# An antibody Fv against a nucleotidyl transferase domain

Our target is a polymerase nucleotidyl transferase domain-containing protein from *Arsenicibacter rosenii*, possibly one domain of the full protein. The site spans several helices and the strands and loops beside them, mixing aromatic side chains with acidic and basic patches.

Target sequence: MPYGAVVLPPETVSEVFVWNEQRQRLWDSYLCFKRKLRDLLLVDCRYWIDGSFSTKKDNPGDIDIVVLIPYEEFTKNIDQLKLLRRSVADVDCYFVETFPPEHPRYNIAKADELTWYYFFRTDRRKRLKGFIEINW

Starting Fv: VH: EVQLQQSGVELVRAGSSVKMSCKASGYTLTDFAMNWVKQRPGQGLEWIGYNDPYYGKIAYNEKFKGKTTLTVDKSSSTAYMQLRSLTSEDSAVYFCARALGWISPGVLGYWGQGTTLTVSS VL: DIQMTQIPSSLSASLGDRVSISCRASQDISRYLNWYQQKPDGTIKLLIYFNYMLNSGVPSRFSGSGSGTDYSLTISNLEQEDIATYFCQQSFDDPYTFGGGTKLEIK

Predicted structure:
């Protein structure tokens, strides 16, 4: 996998990363989470997928995601987003609030986004790696 | 450099109130939630609550609701915690702690040095 | 409220050792698990957040592991400055509760 974010359509992620029953179970959990989030929000979100699911490991234990949520939807739904984090087993979810460049909070939020980007771009031995971005 | 400078030692009588300060420098006070944490002598840490001035949200641990008031003064870059109706149970070190990120108020990235409160009968 | 159970309450080890501290949550906290160090002078700093993220300036000999309800802090190659009390804390849901602490001493 190339270094950094690799932007893939959902069907490609399924074809490449779902090669056994455990991975199908995690992918189904992610799709369940995504469906619940879509029901809550008015806009599509960017998803980053990392952890052992994005590796060659046959039996990852969970799927790690970051959801990049536009600030209007994040602020409006913050309490329901907290509940959503608890609603799907096997999905470890983190939220990053995003702002347009002209917004006063853009630079602060971008710094937080970059922190997650570099965390997902490195493994636990601080070597560079890729991770998956899904734009729905 | 982010720094949180807390007010000094407080010795107060039971039944009275105290207001502790936490002066912030190295960032804009209203950009991040300010948390408060209690530590009784030789004991663990207990989360009191936070004030997030950007969202206009104040959250309290239910144990401290009614006991505690959290405020900020933007012009002096200072966060405050007031404790009322003091008892010996309130004798502790109190820390202010700034959230590490603006959307994760409970991750305590920067800590003040603590204010020691002793409540006498 | 989410209860955090931290084991052991105290730990004695030698320089260069590898030690681990256990933290268990009363419910799944999805790796919203943070570790703090309190030095003997009372000062506190964040070591690790979201179970995996090393805070700025924290040596790489500190690491977090675990998921769900069970988490660990590992300190490899123990050094003198690691004498401290260590606390886990969940930041998944308020009130943001702490473990009881682990006092680490060098023998």
């Amino acid at each position: 996998m190339p270094y950094g974010a690799v932007v893939l359509p959902p069907e490609t992620v399924s074809e490449v990363f779902v090669w056994n029953e455990q991975r199908q179970r995690l992918w189904d959990s992610y799709l369940c989470f995504k469906r619940k989030l879509r029901d809550l929000l008015l806009v599509d979100c960017r998803y980053w997928i990392d952890g052992s699911f994005s590796t060659k490991k046959d039996n990852p234990g969970d799927i790690d995601i970051v959801v990049l949520i536009p600030y209007e939807e994040f602020t409006k739904n913050i309490d329901q987003l907290k509940l959503l984090r608890r609603s799907v087993a096997d999905v470890d979810c983190y939220f990053v609030e995003t702002f347009p460049p002209e917004h006063p909070r853009y630079n602060i939020a971008k710094a937080d986004e970059l922190t997650w980007y570099y965390f997902f771009r490195t493994d636990r031995r601080k070597r560079l790696k890729g991770f998956i971005e899904i734009n729905w | 450099e982010v720094q949180l400078q807390q007010s000094g030692v407080e010795l107060v009588r039971a039944g009275s109130s105290v207001k502790m300060s936490c002066k912030a420098s190295g960032y804009t006070l209203t950009d991040f939630a300010m948390n408060w944490v209690k530590q009784r002598p030789g004991q663990g840490l207990e989360w009191i609550g936070y004030n997030d001035p950007y969202y206009g949200k104040i959250a309290y641990n239910e144990k401290f609701k009614g006991k505690t008031t959290l405020t900020v003064d933007k012009s002096s870059s200072t966060a405050y915690m007031q404790l009322r109706s003091l008892t010996s149970e309130d004798s502790a070190v109190y820390f202010c702690a700034r959230a590490l990120g603006w959307i994760s108020p409970g991750v305590l990235g920067y800590w003040g040095q603590g204010t020691t409160l002793t409540v006498s009968s | 409220d989410i209860q955090m159970t931290q084991i052991p309450s105290s730990l004695s080890a030698s320089l260069g050792d590898r030690v681990s501290i256990s933290c268990r949550a009363s419910q799944d906290i999805s790796r919203y698990l943070n570790w703090y160090q309190q030095k003997p002078d009372g000062t506190i700093k964040l070591l690790i957040y979201f179970n995996y993220m090393l805070n700025s300036g924290v040596p790489s000999r500190f690491s977090g592991s675990g998921s769900g309800t069970d988490y660990s802090l590992t300190i490899s190659n123990l050094e003198q400055e690691d004498i401290a009390t260590y606390f886990c804390q969940q930041s998944f849901d308020d009130p943001y509760t702490f473990g009881g602490g682990t006092k680490l001493e060098i023998k």

Every structure and binding outcome here comes from a computational prediction, and none is measured. Numbering runs sequentially along each chain. Antibody residues are marked VH or VL, and unmarked residues belong to the target. Each design is built on the best so far, the working design, and compared with it.

## The light-chain loops

We begin with VL Ser30 to Ala and VL Tyr52 to Phe. Predicted binding is reduced. In the starting Fv, VL Ser30 only grazes Val91, Asp92 and Tyr94, while VL Tyr52, in CDR-L2, rests against Phe119 and Arg124 and hydrogen-bonds to that arginine. Both replacements remove a hydroxyl, but the variant cannot be placed reliably, so its contacts are unknown.

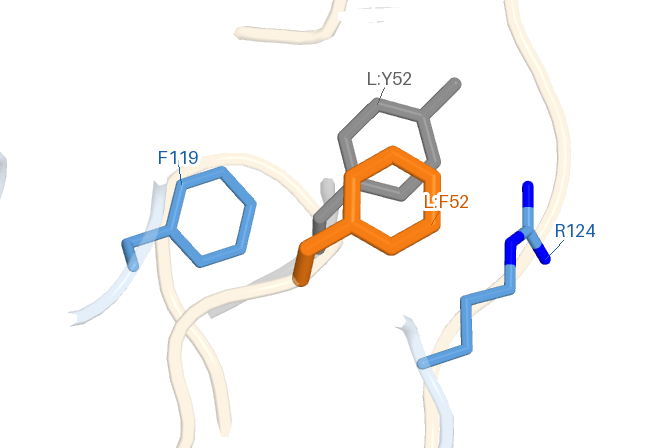
VL Tyr52 to Phe beside Phe119 and Arg124, with the old side chain gray, the new one orange and target residues blue. In every panel, a dashed line is a polar contact in that particular model; a bond that most other predictions lack is treated as absent in the text.

Pairing VL Ser30 to Met with VL Phe50 to Ile is predicted to be deleterious. VL Phe50 lies against Tyr94 and Trp116, and branched isoleucine may fit those rings less well. Methionine, meanwhile, needs more room than serine. Again there is no dependable structure to check.

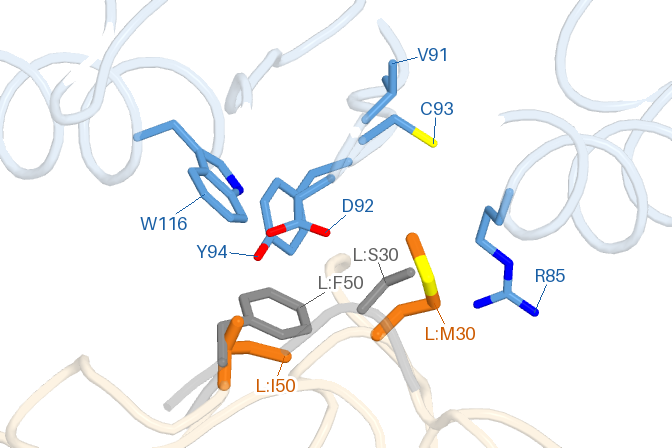
VL Ser30 to Met and VL Phe50 to Ile near Asp92, Tyr94 and Trp116.

Now take VL Tyr32 to Phe with VL Tyr52 to Trp. This design underperforms badly in silico, and its pose is uncertain. VL Tyr32, in CDR-L1, packs against Arg85 and Tyr94 and hydrogen-bonds to the Cys93 backbone. Phenylalanine cannot make that bond, though the bulkier tryptophan could also contribute to the loss.

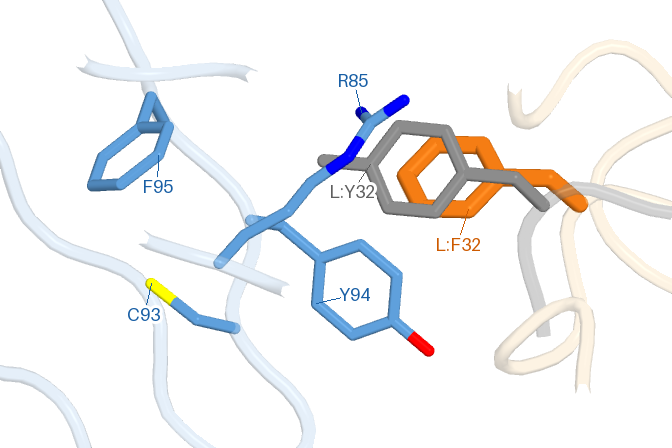
VL Tyr32 to Phe near Arg85, Cys93 and Tyr94.

With VL Tyr49 to Asn and VL Tyr52 to Glu, predicted binding is reduced. VL Tyr49 is a framework residue that just brushes Thr115. Glutamate might pair with Arg124, but it offers Phe119 little to pack against. No convincing pose emerges to confirm either idea.

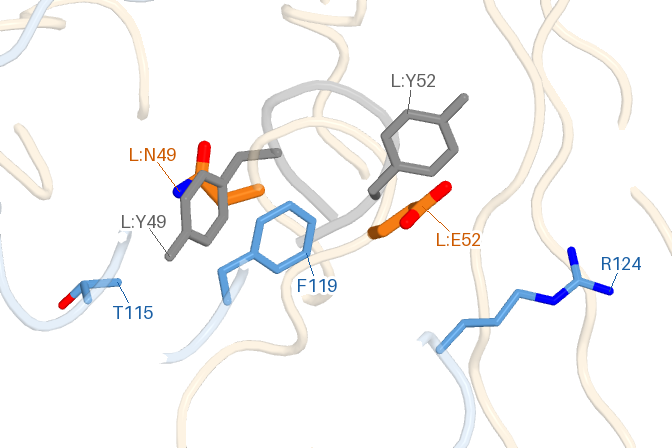
VL Tyr49 to Asn and VL Tyr52 to Glu near Thr115, Phe119 and Arg124.

VL Tyr32 to Met together with VL Met53 to Tyr is predicted to destabilize the complex severely. The first removes the ring and hydroxyl facing Arg85, Cys93 and Tyr94. The second puts a rigid ring where flexible methionine fits against Thr115 and Phe119. With the placement unresolved, either could be responsible.

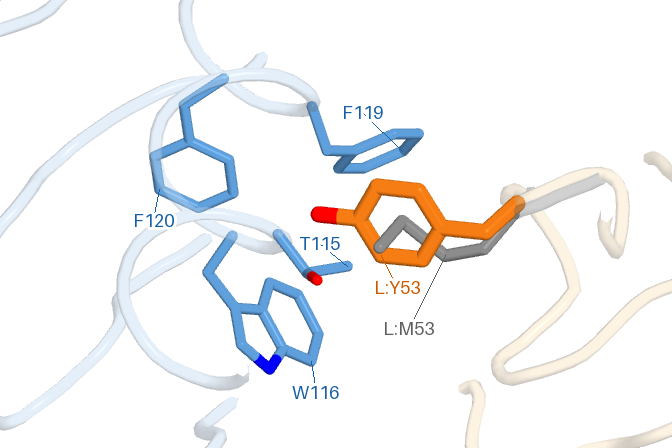
VL Met53 to Tyr, laid onto the earlier design's pose, near Thr115, Trp116 and Phe119.

Next come VL Arg31 to His and VL Tyr52 to Leu, and predicted binding is greatly reduced. VL Arg31 forms salt bridges with an acidic cluster of Asp62, Asp64 and Asp92. Histidine is shorter and mostly neutral, so it probably serves that cluster poorly. We have no trustworthy contacts for it or for the leucine.

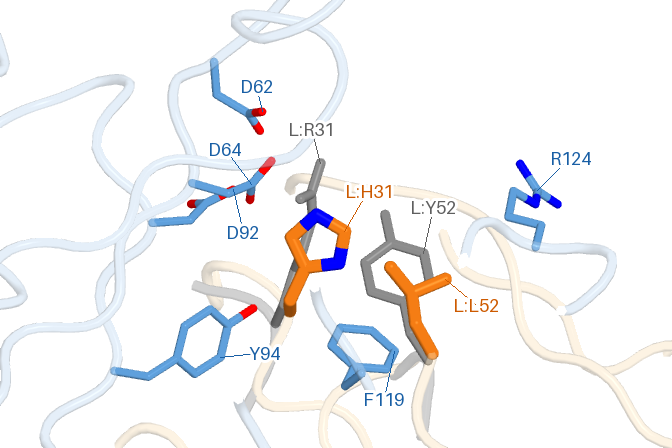
VL Arg31 to His and VL Tyr52 to Leu near Asp62, Asp64, Asp92, Phe119 and Arg124.

## The heavy-chain loops

Combining VH Asp31 to Arg with VL Tyr52 to Gln is predicted to be strongly deleterious. VH Asp31, in CDR-H1, holds Arg105 through a salt bridge and a backbone hydrogen bond. Reversing its charge would plausibly turn attraction into repulsion, although the pose is unsettled and the glutamine may share the blame.

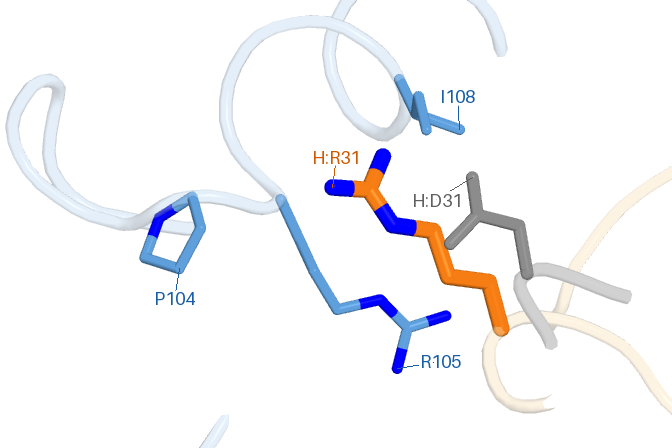
VH Asp31 to Arg near Arg105 and Ile108.

VH Tyr55 to Lys, again with VL Tyr52 to Gln, also underperforms by a wide margin in silico. VH Tyr55, in CDR-H2, packs against Thr75 and hydrogen-bonds to Glu97. Lysine could pair with that acid but gives up the ring. Without a reliable structure, we cannot separate its effect from the glutamine's, and the starting Fv remains the working design.

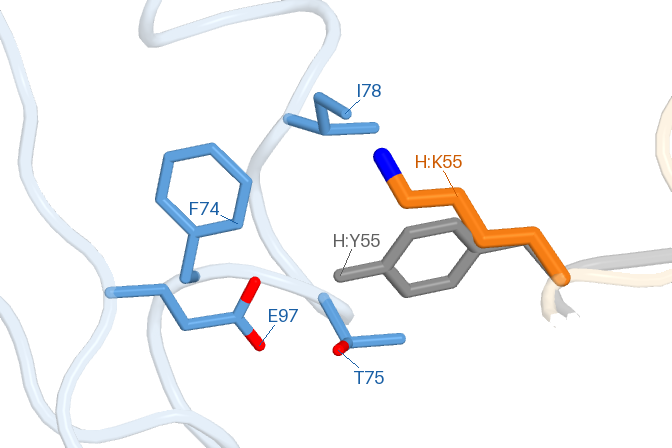
VH Tyr55 to Lys, laid onto the earlier design's pose, near Phe74, Thr75, Ile78 and Glu97.

In CDR-H3, we have VH Gly101 to Leu and VH Ile103 to Tyr. Predicted binding is greatly improved. The isoleucine packs against Phe74, Phe95, Val96 and Glu97. Tyrosine keeps most of that packing and adds hydrogen bonds to Asp112 and Trp116. Leucine just reaches Asp112, where glycine has no steady contact, and VH Trp102 now touches Asp112 too, while VH Asp31 loses its backbone bond to Arg105. Closer engagement of the Asp112 helix may explain the gain, though neither replacement is tested alone. Both enter the working design.

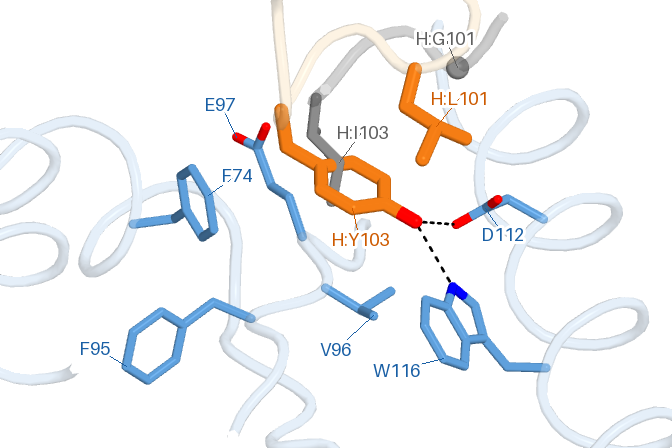
VH Gly101 to Leu and VH Ile103 to Tyr among Phe74, Phe95, Val96, Asp112 and Trp116.

On that background, VH Tyr55 to His with VH Trp102 to Ser is predicted to be beneficial. The tyrosine, by now against Phe74 and Ile78, gives way to a smaller ring that packs on Ile78 and Glu97 and keeps the Glu97 hydrogen bond. Serine surrenders tryptophan's broad contact with Glu97, Phe99, Arg105, Ile108 and Ala109, but hydrogen-bonds to Asp112 through both side chain and backbone.

The neighbors adjust. VH Asp31 regains its backbone bond to Arg105 and meets Ile108, and VH Tyr54 reaches Phe99. VH Tyr103 loses Phe95, Val96 and its side-chain bond to Asp112. Perhaps less bulk lets the loops settle more closely. We carry both replacements forward.

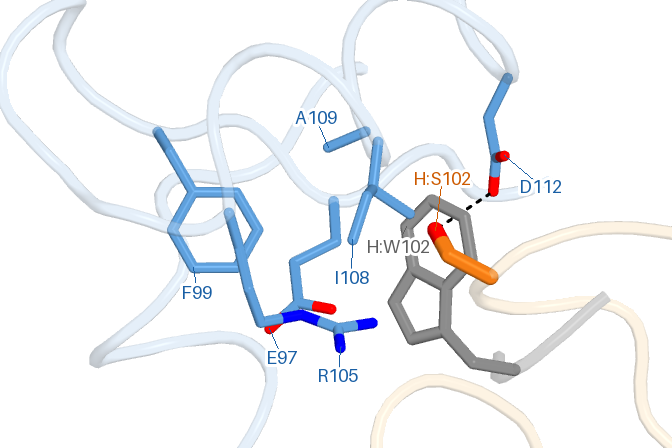
VH Trp102 to Ser near Glu97, Phe99, Arg105, Ile108 and Asp112.

## Charged patches across the site

VH Tyr103 to Arg and VL Phe92 to Glu together are predicted to destabilize the complex markedly. Arginine keeps the Phe74 contact, bonds to Thr75 and pairs with Glu97, but loses the tyrosine's backbone bond to Asp112. In CDR-L3, glutamate forms salt bridges with Arg85 and Arg86, where phenylalanine packs against both. Elsewhere, VL Tyr52 lets go of Arg124, and VH His55 stops packing on Glu97. The new salt bridges apparently fail to repay what is lost.

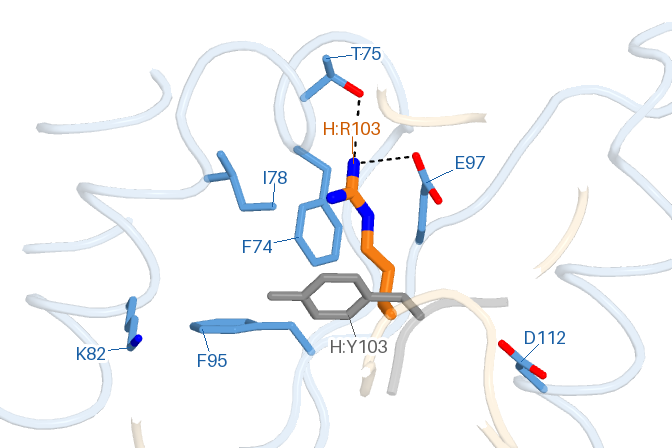
VH Tyr103 to Arg near Phe74, Thr75, Glu97 and Asp112.

For VL Arg31 to Leu with VL Tyr32 to Gly, predicted binding is sharply reduced. Leucine abandons the acidic cluster and only skims Tyr94. Glycine makes a backbone bond to Tyr94, but the ring's packing and the Cys93 bond are gone. Both losses probably matter.

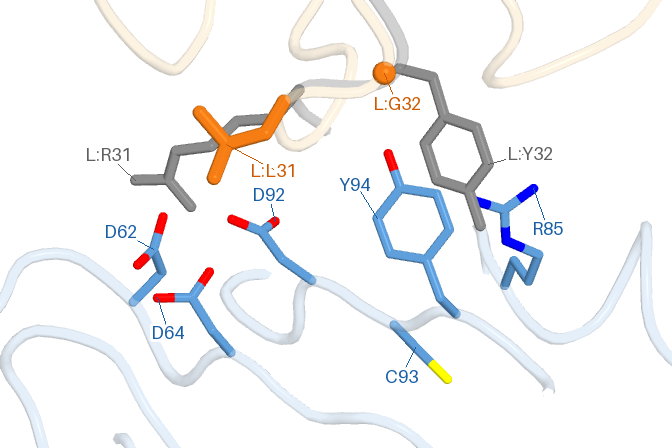
VL Arg31 to Leu and VL Tyr32 to Gly near Asp62, Asp64, Arg85, Asp92, Cys93 and Tyr94.

The design with VH Tyr103 to Leu and VL Arg31 to Leu underperforms heavily in silico. VH Leu103 keeps Phe74 and the backbone bond to Asp112, and adds packing with Val96 and Glu97. VL Leu31 again forfeits the salt bridges, making it the likelier cause, although the pair is not separated.

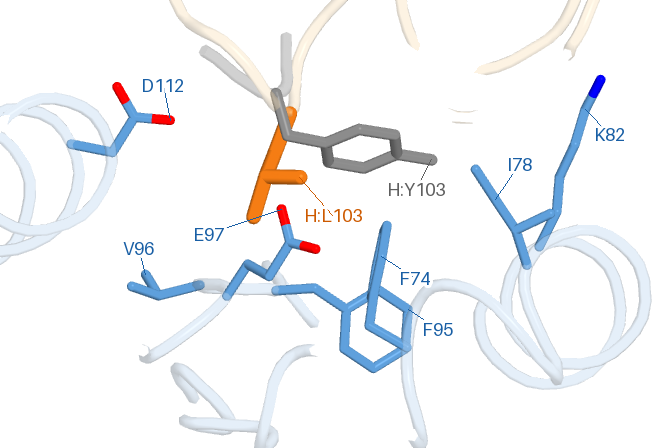
VH Tyr103 to Leu near Phe74, Val96, Glu97 and Asp112.

With VL Arg31 to Lys and VL Tyr52 to Arg, predicted binding is improved. Lysine preserves the salt bridges to Asp62, Asp64 and Asp92, adds packing on Asp92, and sheds the old arginine's like-charge approach to Arg124. VL Arg52 still packs against Phe119 and Arg124, but loses the hydrogen bond and brings its own positive charge close to Arg124. Its contacts do not explain the gain, though they suggest the tyrosine's bond is dispensable here. Both replacements join the working design.

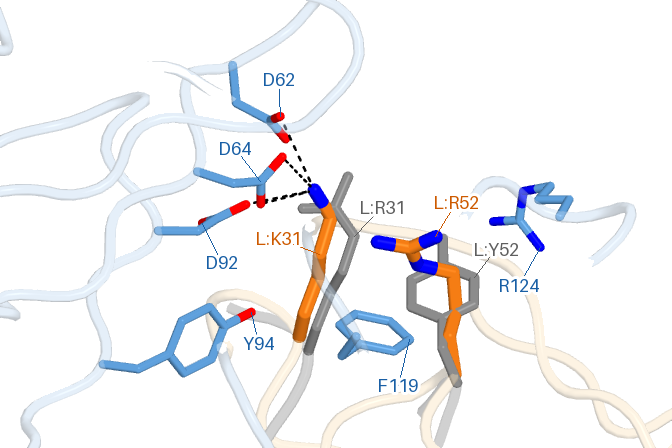
VL Arg31 to Lys and VL Tyr52 to Arg near Asp62, Asp64, Asp92, Phe119 and Arg124.

VH Leu101 to Lys with VL Arg52 to Asp is predicted to be deleterious. Lysine packs on Asp112 as leucine does, without forming a salt bridge, and VH Tyr103 loses its backbone bond there. Aspartate keeps Phe119 but no longer contacts Arg124, perhaps because it is too short. Neither opposite charge finds its partner, and the working design stands.

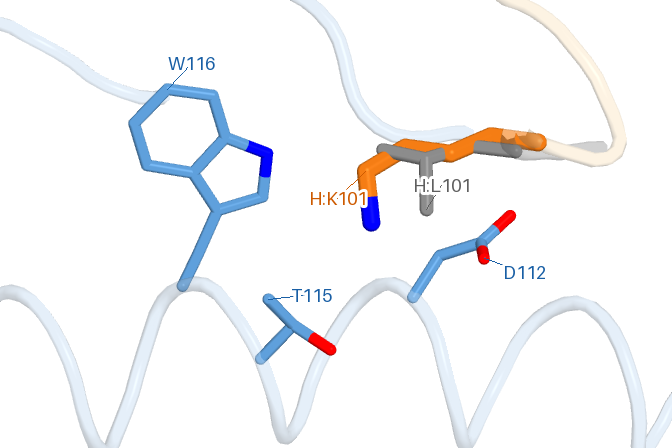
VH Leu101 to Lys near Asp112, Thr115 and Trp116.

## The interface as a whole

The best design carries VH His55, Leu101, Ser102 and Tyr103, with VL Lys31 and Arg52. It far outperforms the starting Fv in silico, with a confidently modelled interface.

Final Fv: VH: EVQLQQSGVELVRAGSSVKMSCKASGYTLTDFAMNWVKQRPGQGLEWIGYNDPYHGKIAYNEKFKGKTTLTVDKSSSTAYMQLRSLTSEDSAVYFCARALLSYSPGVLGYWGQGTTLTVSS VL: DIQMTQIPSSLSASLGDRVSISCRASQDISKYLNWYQQKPDGTIKLLIYFNRMLNSGVPSRFSGSGSGTDYSLTISNLEQEDIATYFCQQSFDDPYTFGGGTKLEIK

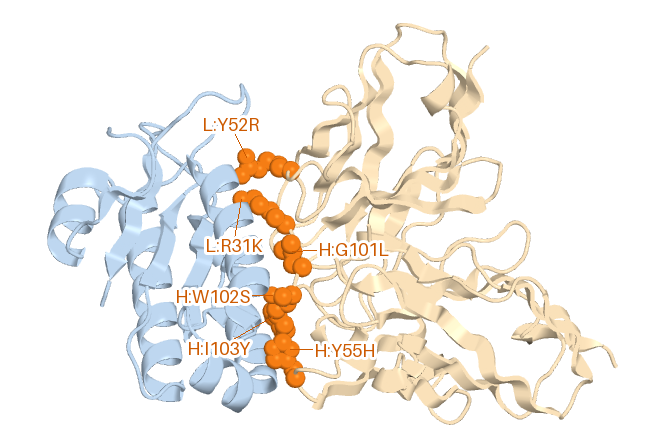
The final complex, with the target pale blue, the binder pale orange and side chains that differ from the start as orange spheres.

So what does this target want? Because the replacements come in pairs, single-position preferences remain inferences. The predictions favor a long, positive side chain at VL 31 for Asp62, Asp64 and Asp92, and tyrosine at VL 32 for Arg85, Cys93 and Tyr94. They favor keeping phenylalanine at VL 50 and VL 92, methionine at VL 53, and at VL 52 a side chain that reaches both Phe119 and Arg124, as arginine and tyrosine do.

In the heavy chain, they favor leucine, a small hydrogen-bonding serine and tyrosine at VH 101 to 103, engaging Asp112 and Phe74. They also favor a polar ring at VH 55 for Glu97 and an acid at VH 31 for Arg105. What they disfavor is removing the charge at VL 31, stripping the hydroxyl or ring from VL 32, and trading established packing for a charge simply because an opposite one lies nearby.